Target, GYD domain-containing protein from a Deltaproteobacteria bacterium: MIQINNAKLLKGYDHWKNEFEKESNIQMRERAGIKVLAYGWNEERERMYSVVEIESPESVKQVLMSPEGMQAIQDAGVDMTSMEMIPLT

Starting minibinder: DELIKVAAGFVAFELKSYLASPSADNVKGFIMALENLIENYKDNKEVVERVEGLIKVLEKGGKNDKEKVKKAVEKVADADPDLKVLKEFLNQ

Modelled complex:
């Protein structure tokens, strides 16, 4: 399924992008069955947007809630309380 | 490095999903995020007890009784300043 994610960033887009593109984060997303189709910054809304294809919502949640996933979210500066996940079917 | 705010963010996301559609799958996702929150609050027995109470409410009838769930969420949100954000989604 395809999903649009968006959230506020606490450490800025350049910092988030550097974290997002790290090999360890690429490998973690691959283990979760997440394929990144696009990502970027929306200037007007001041939010990161990403478009992903996911294999299983449950496995994605389990990986993101793992100690490694939560640390990666914190390190990238994603404000999870602002997160929106919009499925496209 | 304190991950409480990340864990609270997952709870906020699942609360929003549950309130929009209190399906069995969304109840399950909400419980998962709450169990994760407990792992980040082990030193605060009041928070843990209130979160466990909310989990039990969800397990017993979360599909059918949104108002009981909302009241249990308020108790959780009142237990710690970092959980106060959960109240913002109850008035939607």
């Amino acid at each position: 399924m395809i999903q649009i994610n968006n959230a506020k960033l606490l450490k800025g887009y350049d910092h988030w992008k550097n974290e997002f593109e790290k090999e360890s984060n690429i490998q973690m997303r691959e283990r979760a069955g997440i394929k990144v189709l696009a990502y970027g910054w929306n200037e007007e809304r001041e939010r990161m947007y990403s478009v992903v294809e996911i294999e299983s919502p449950e496995s994605v949640k389990q990986v993101l809630m793992s100690p490694e996933g939560m640390q990666a979210i914190q390190d990238a500066g994603v404000d999870m309380t602002s997160m929106e996940m919009i499925p496209l079917t | 490095d304190e991950l409480i705010k990340v864990a609270a963010g997952f709870v906020a996301f699942e609360l929003k999903s549950y309130l929009a559609s209190p399906s069995a799958d969304n109840v399950k996702g909400f419980i998962m995020a709450l169990e994760n929150l407990i792992e980040n609050y082990k030193d605060n027995k009041e928070v843990v007890e209130r979160v466990e109470g909310l989990i039990k409410v969800l397990e017993k009838g979360g599909k059918n009784d949104k108002e009981k769930v909302k009241k249990a969420v308020e108790k959780v949100a009142d237990a710690d300043p970092d959980l106060k954000v959960l109240k913002e989604f109850l008035n939607q």

All structures and binding outcomes described here were computed predictions, not measurements.

## Design 1: Leu3 and Glu14

The mutations p.Leu3Glu and p.Glu14Arg, both in binder helix 1, were predicted to impair binding. Leu3 had rested against target Met70 and Gln74, whereas Glu3 made a salt bridge with target Lys11 and hydrogen bonds to Gln74. Arg14 gave up the salt bridge to target Lys61, instead reaching the Leu64 backbone and Met65. The pose shifted, and binder Val6 left target Met70 and Ile73. The new contacts apparently did not make up for the original ones, and the starting sequence remained the working design.

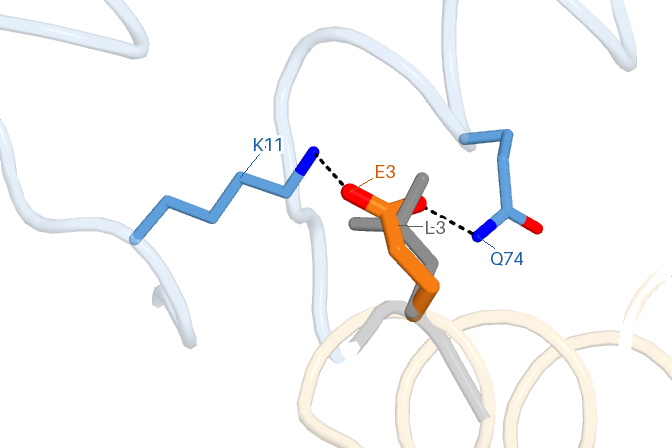
Close-up of p.Leu3Glu near target Lys11 and Gln74, with the old binder laid onto the new pose (old side chain gray, new orange, target residues blue). These views use one predicted model apiece and draw its polar contacts as dashes; the discussion ignores those that don't recur across predictions.

## Design 2: Val6 and Glu14

With p.Val6Ile and p.Glu14Gln, the binder was predicted to bind far worse, and it could not be placed reliably on the target. Isoleucine added bulk where Val6 had met target Met70, Ile73 and Gln74, while glutamine removed the charge that had paired with target Lys61. Either could have been responsible, and neither was kept.

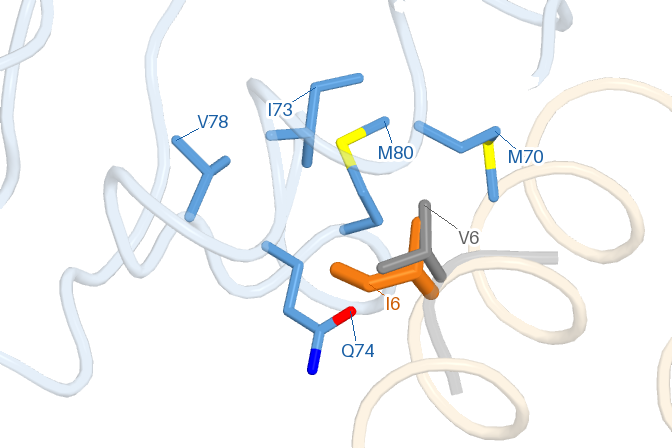
Close-up of p.Val6Ile with target Met70, Ile73, Gln74 and Met80.

## Design 3: Gly29 and Val85

Together, p.Gly29Ser and p.Val85Tyr were predicted to improve binding. In helix 2, Gly29 had made no lasting contact, but Ser29 hydrogen-bonded to target Lys61. In helix 5, Tyr85 preserved valine's contact with target Thr81 and added a hydrogen bond to it. Binder Phe13 also gained contact with target Met83. Each new hydroxyl plausibly helped by supplying a partner for a polar target residue, and this became the working design.

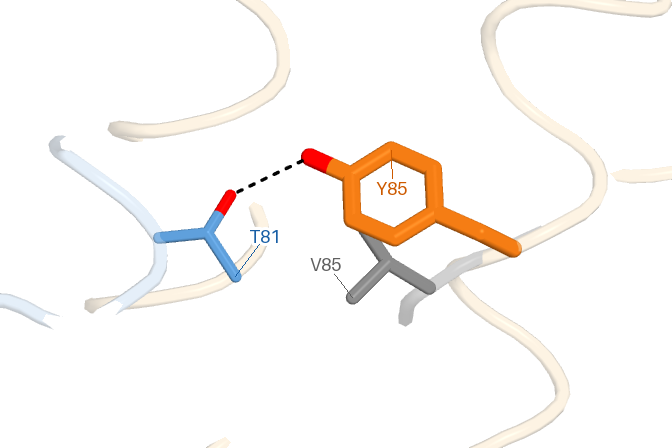
Close-up of p.Val85Tyr with target Thr81.

## Design 4: Phe13 and Lys28

The pair p.Phe13Glu and p.Lys28Arg was predicted to impair binding and was dropped. Phe13 had lain against target Met83 and Met85; Glu13, a charged residue poorly suited to methionine neighbors, retained only Met85. Arg28 in helix 2 kept the positive charge of lysine but not its salt bridge with target Glu58. Binder Ala12 and Lys16 also lost contact with target Thr81, and binder Met32 with target Gln62.

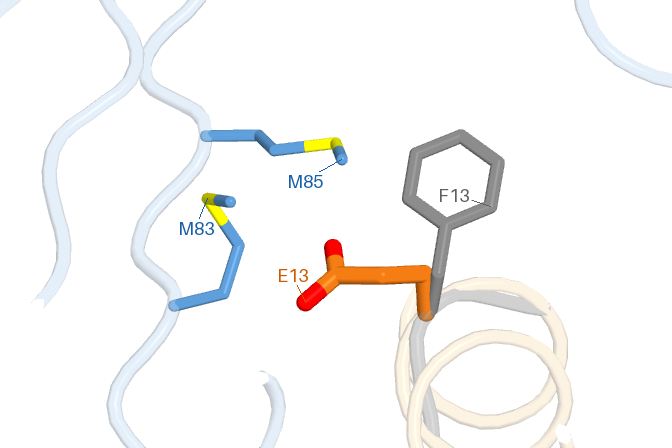
Close-up of p.Phe13Glu near target Met83 and Met85, with the old binder laid onto the new pose.

## Design 5: Ser29 and Tyr85

A binder carrying p.Ser29Asp and p.Tyr85Phe was predicted to bind worse. Asp29 turned the hydrogen bond with target Lys61 into a salt bridge. Phe85 still touched target Thr81 but, lacking a hydroxyl, could not hydrogen-bond to it. That loss may have mattered, or aspartate may have cost more to strip of water than its salt bridge repaid. Ser29 and Tyr85 stayed.

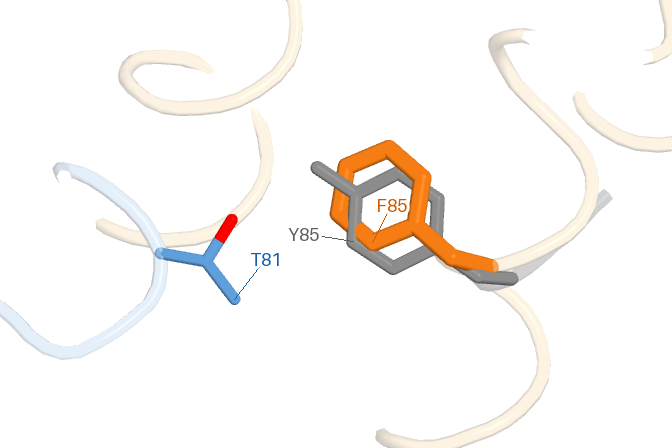
Close-up of p.Tyr85Phe with target Thr81.

## Design 6: Leu3 and Val6

Introducing p.Leu3Gln and p.Val6Asp was predicted to impair binding severely. Gln3 lost leucine's contacts with target Met70 and Gln74, and Asp6 kept Gln74 while losing Met70 and Ile73. Further along the interface, some contacts formed and others broke, including that of binder Phe10 with target Leu64. Polar side chains probably made a poor cover for this largely hydrophobic patch, and both were discarded.

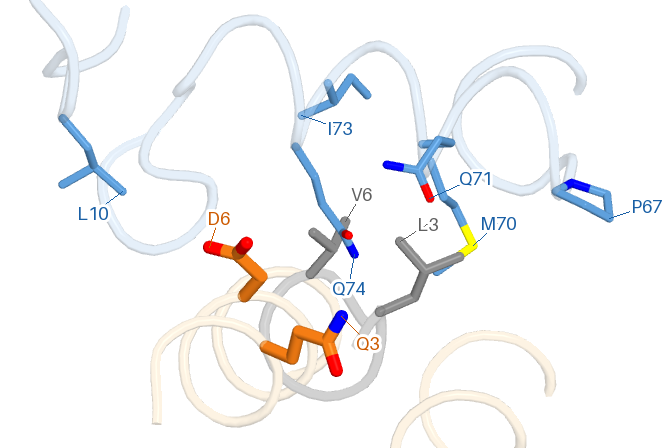
Close-up of p.Val6Asp and p.Leu3Gln with target Met70, Ile73 and Gln74.

## Design 7: Phe10 and Tyr85

The combination of p.Phe10His and p.Tyr85Glu was predicted to bind far worse, yielding no dependable model of the complex. Phe10, in helix 1, had sat among target Leu64, Met65, Met70, Ile73 and Met80, a nonpolar setting likely to disfavor the smaller, more polar histidine. Glu85 meanwhile removed the ring that had leaned on target Thr81. The working design was unchanged.

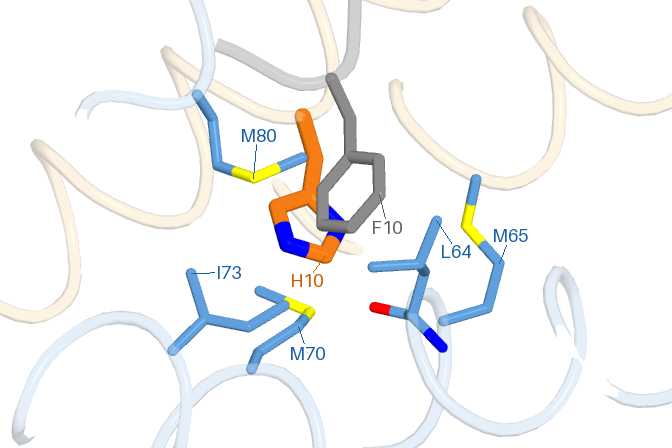
Close-up of p.Phe10His with target Leu64, Met65, Met70, Ile73 and Met80.

## Design 8: Ser17 and Asn64

The mutations p.Ser17Glu, in helix 1, and p.Asn64Lys, in a binder loop, were predicted to improve binding. Neither position contacted the target consistently before or after, and the only gain was between binder Met32 and target Lys61. The contacts therefore offered little explanation for the result. Both mutations entered the working design.

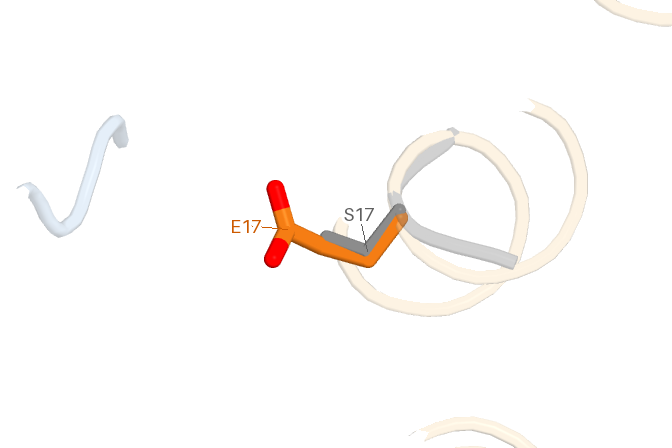
Close-up of p.Ser17Glu, with no target residue close enough to be drawn.

## Design 9: Gly9 and Phe13

In helix 1, p.Gly9Asn and p.Phe13Trp were predicted to impair binding greatly. Gly9 had only grazed target Met80 and Thr81, while Asn9 pressed against Thr81. Trp13 kept target Met83 and Met85, reached Lys61 and Met80, and hydrogen-bonded to the Met83 backbone. However, binder Phe10 lost target Met70, and target Thr81 lost both its contact with binder Ala12 and its hydrogen bond with binder Tyr85. The added bulk may have displaced neighboring residues, and the pair was rejected.

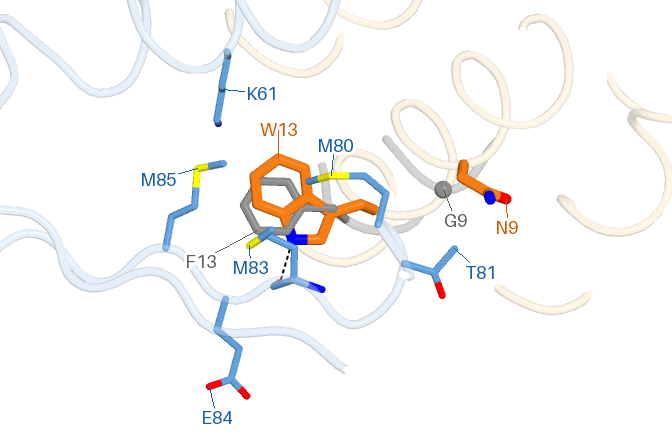
Close-up of p.Phe13Trp and p.Gly9Asn with target Lys61, Met80, Thr81, Met83 and Met85.

## Design 10: Glu2 and Gly9

With p.Glu2Asp and p.Gly9Ala, the design was predicted to bind much worse, and its position on the target was uncertain. Aspartate shortened a side chain near the binder's N-terminus that had touched target Gln74. Alanine added a methyl group where the helix ran close to target Met80 and Thr81, possibly crowding them. Neither was retained.

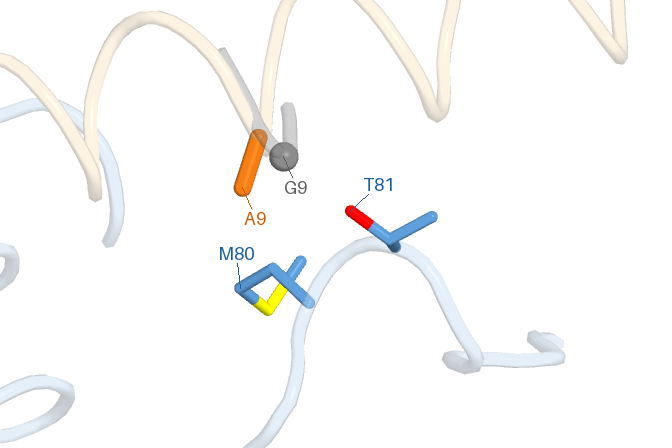
Close-up of p.Gly9Ala with target Met80 and Thr81.

## Design 11: Glu2 and Asn40

Combining p.Glu2Ser with p.Asn40His was predicted to improve binding. Where Glu2 had simply rested on target Gln74, Ser2 formed a backbone hydrogen bond with it. In helix 2, Asn40 had scarcely reached target Met70, but the larger histidine ring lay against it. Either change may have secured this end of the interface, and both were carried into the working design.

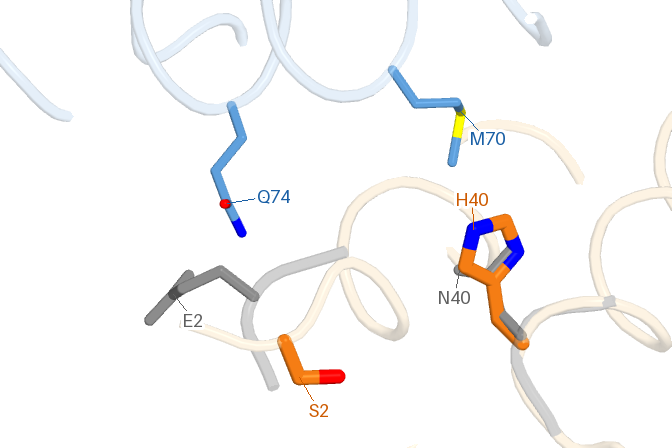
Close-up of p.Glu2Ser and p.Asn40His with target Met70 and Gln74.

## Design 12: Asp1 and Glu14

The pair p.Asp1Arg and p.Glu14Ala was predicted to impair binding substantially. Asp1 had only brushed target Gln74, whereas Arg1 brought a positive charge close to target Lys11. Ala14 could not form the salt bridge with target Lys61, and the one between binder Lys28 and target Glu58 also disappeared. Repulsion and lost charge pairing probably acted together, and the mutations were set aside.

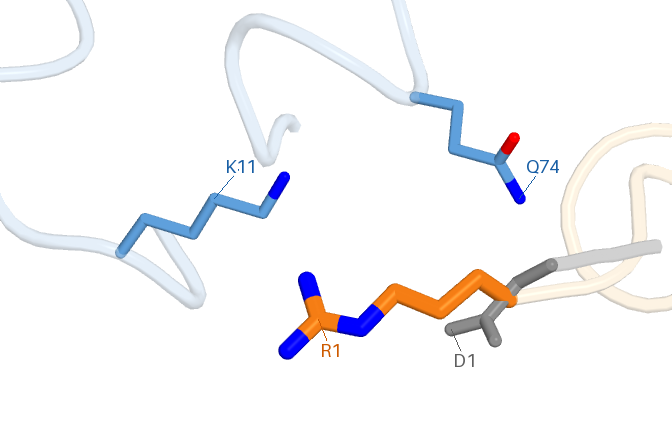
Close-up of p.Asp1Arg with target Lys11 and Gln74.

## Design 13: Gly9 and Ser29

A design with p.Gly9Ala and p.Ser29Lys was predicted to bind far worse and had no trustworthy binding orientation. Lys29 replaced a hydrogen-bond partner of target Lys61 with a like charge. Ala9 gave the same outcome as with a different companion in design 10, strengthening the suspicion of crowding near target Met80 and Thr81, although it was never tested alone. Gly9 and Ser29 remained.

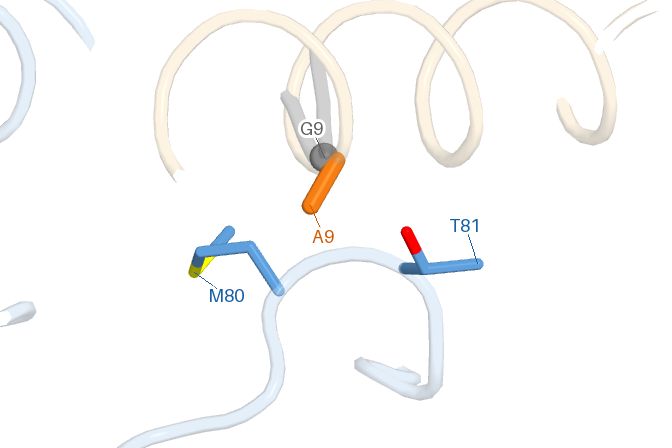
Close-up of p.Gly9Ala near target Met80 and Thr81, with the variant laid onto the earlier design's pose.

## Design 14: Val51 and Phe89

The mutations p.Val51Ala and p.Phe89Val were predicted to impair binding. In helix 5, Phe89 had touched target Thr81, which the shorter valine no longer reached. Position 51, in helix 3, made no regular target contact in either form, so any effect there was presumably indirect. Binder Glu17 gained a salt bridge with target Lys61, but binder Ser2 lost its hydrogen bond with target Gln74. The working design stood.

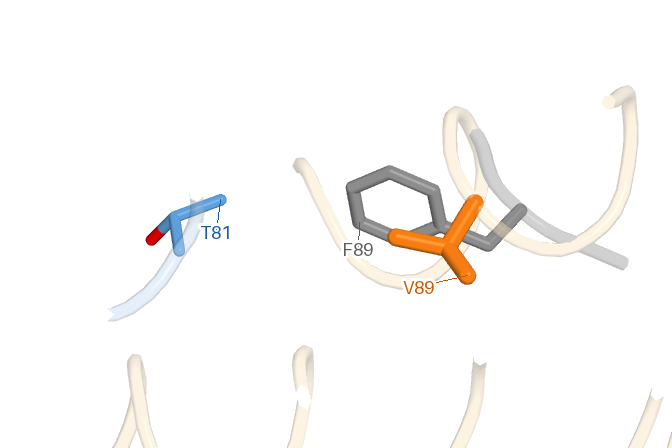
Close-up of p.Phe89Val with target Thr81.

## Design 15: Val6 and Phe13

Carrying p.Val6Ile and p.Phe13Met, the binder was predicted to bind worse. Both residues kept their predecessors' contacts and added target Met80, and binder Glu17 and Ala33 reached target Lys61 and Met65, respectively. Against this, binder Ser2 lost its hydrogen bond with target Gln74, and binder Ala12 and Lys16 parted from target Thr81. Hydrophobic character alone seemed insufficient, with shape perhaps determining how helix 1 settled. Neither mutation was adopted.

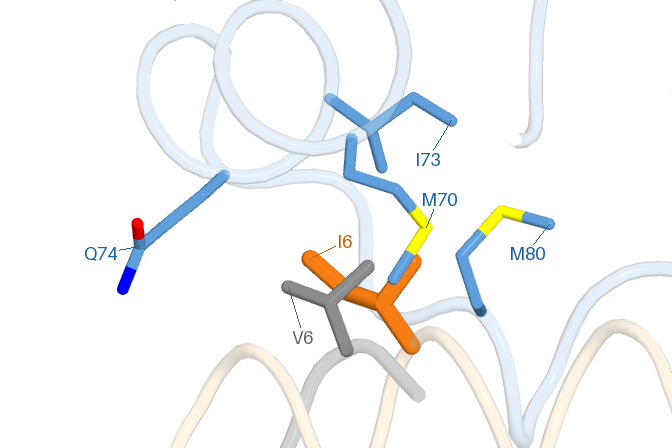
Close-up of p.Val6Ile with target Met70, Ile73, Gln74 and Met80.

## Design 16: Phe10 and Phe13

Together, p.Phe10Tyr and p.Phe13His were predicted to impair binding sharply. Tyr10 held target Met65 and Met80 but lost Leu64, Met70 and Ile73, suggesting that its hydroxyl fitted poorly among them. His13 kept target Met85 and exchanged nonpolar contact with Met83 for a hydrogen bond to its backbone. The hydrogen bond from binder Ser2 to target Gln74 was also lost. The working design kept both phenylalanines.

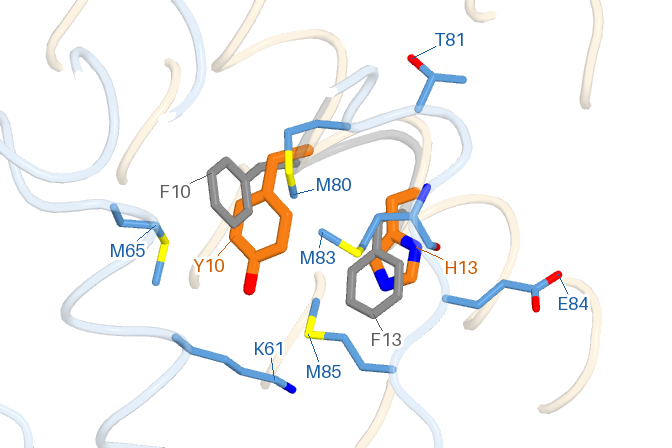
Close-up of p.Phe10Tyr and p.Phe13His with target Met65, Met80, Met83 and Met85.

## Design 17: Gly9 and Lys16

The design containing p.Gly9Tyr and p.Lys16Ser was predicted to bind far worse, with no well-defined complex. Tyrosine introduced a large ring into the apparently narrow space beside target Met80 and Thr81, while serine replaced the long helix 1 lysine that had hydrogen-bonded to the Thr81 backbone. Both mutations were left out.

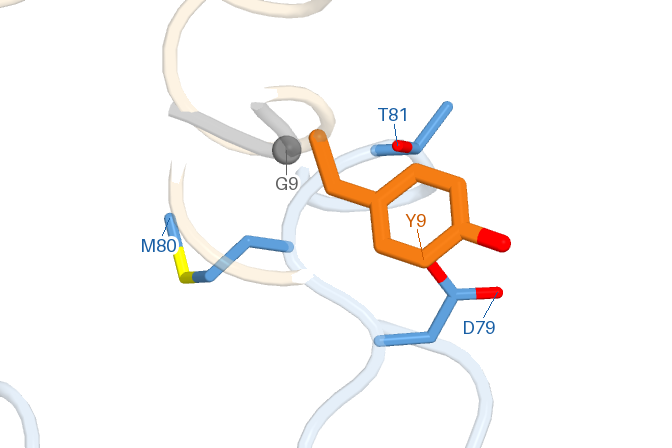
Close-up of p.Gly9Tyr near target Asp79, Met80 and Thr81, with the variant laid onto the earlier design's pose.

## Final design and target preferences

Design 11 was the best overall, carrying p.Glu2Ser, p.Ser17Glu, p.Gly29Ser, p.Asn40His, p.Asn64Lys and p.Val85Tyr. It was predicted to bind far better than the starting sequence, and its interface was modelled with confidence.

Final sequence: DSLIKVAAGFVAFELKEYLASPSADNVKSFIMALENLIEHYKDNKEVVERVEGLIKVLEKGGKKDKEKVKKAVEKVADADPDLKYLKEFLNQ

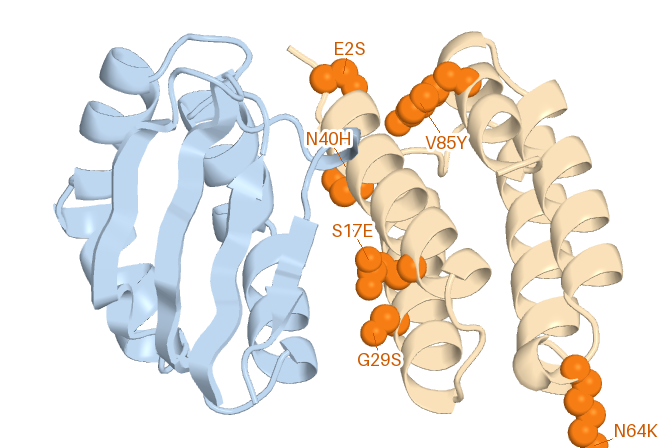
The whole final complex, with the target pale blue, the binder pale orange and side chains that differ from the start as orange spheres.

Because mutations always came in pairs, preferences at single positions remained inferences. The predictions favored a nonpolar face on binder helix 1 against the target's methionine-rich surface: Leu3 and Val6 around target Met70 and Gln74, Phe10 among Leu64, Met65, Met70, Ile73 and Met80, and Phe13 over Met83 and Met85. They also favored glycine at binder position 9, beside target Met80 and Thr81. From helix 2, Met32, Asn36 and His40 extended the cover over target Met65 and Met70.

Around this core, the predictions favored matched polar partners: binder Glu14 and Ser29 for target Lys61, binder Lys28 for target Glu58, and a backbone hydrogen bond between binder Ser2 and target Gln74. Target Thr81 was best served by binder Ala12, Lys16, Phe89 and Tyr85, the last offering both a ring and a hydroxyl.

The predictions argued against polar or charged residues at binder positions 3, 6, 10 and 13, anything larger than glycine at position 9, loss of the acid at position 14, and positive charges facing target Lys11 or Lys61. They also disfavored reshaped side chains that gained local contacts at the expense of established ones nearby.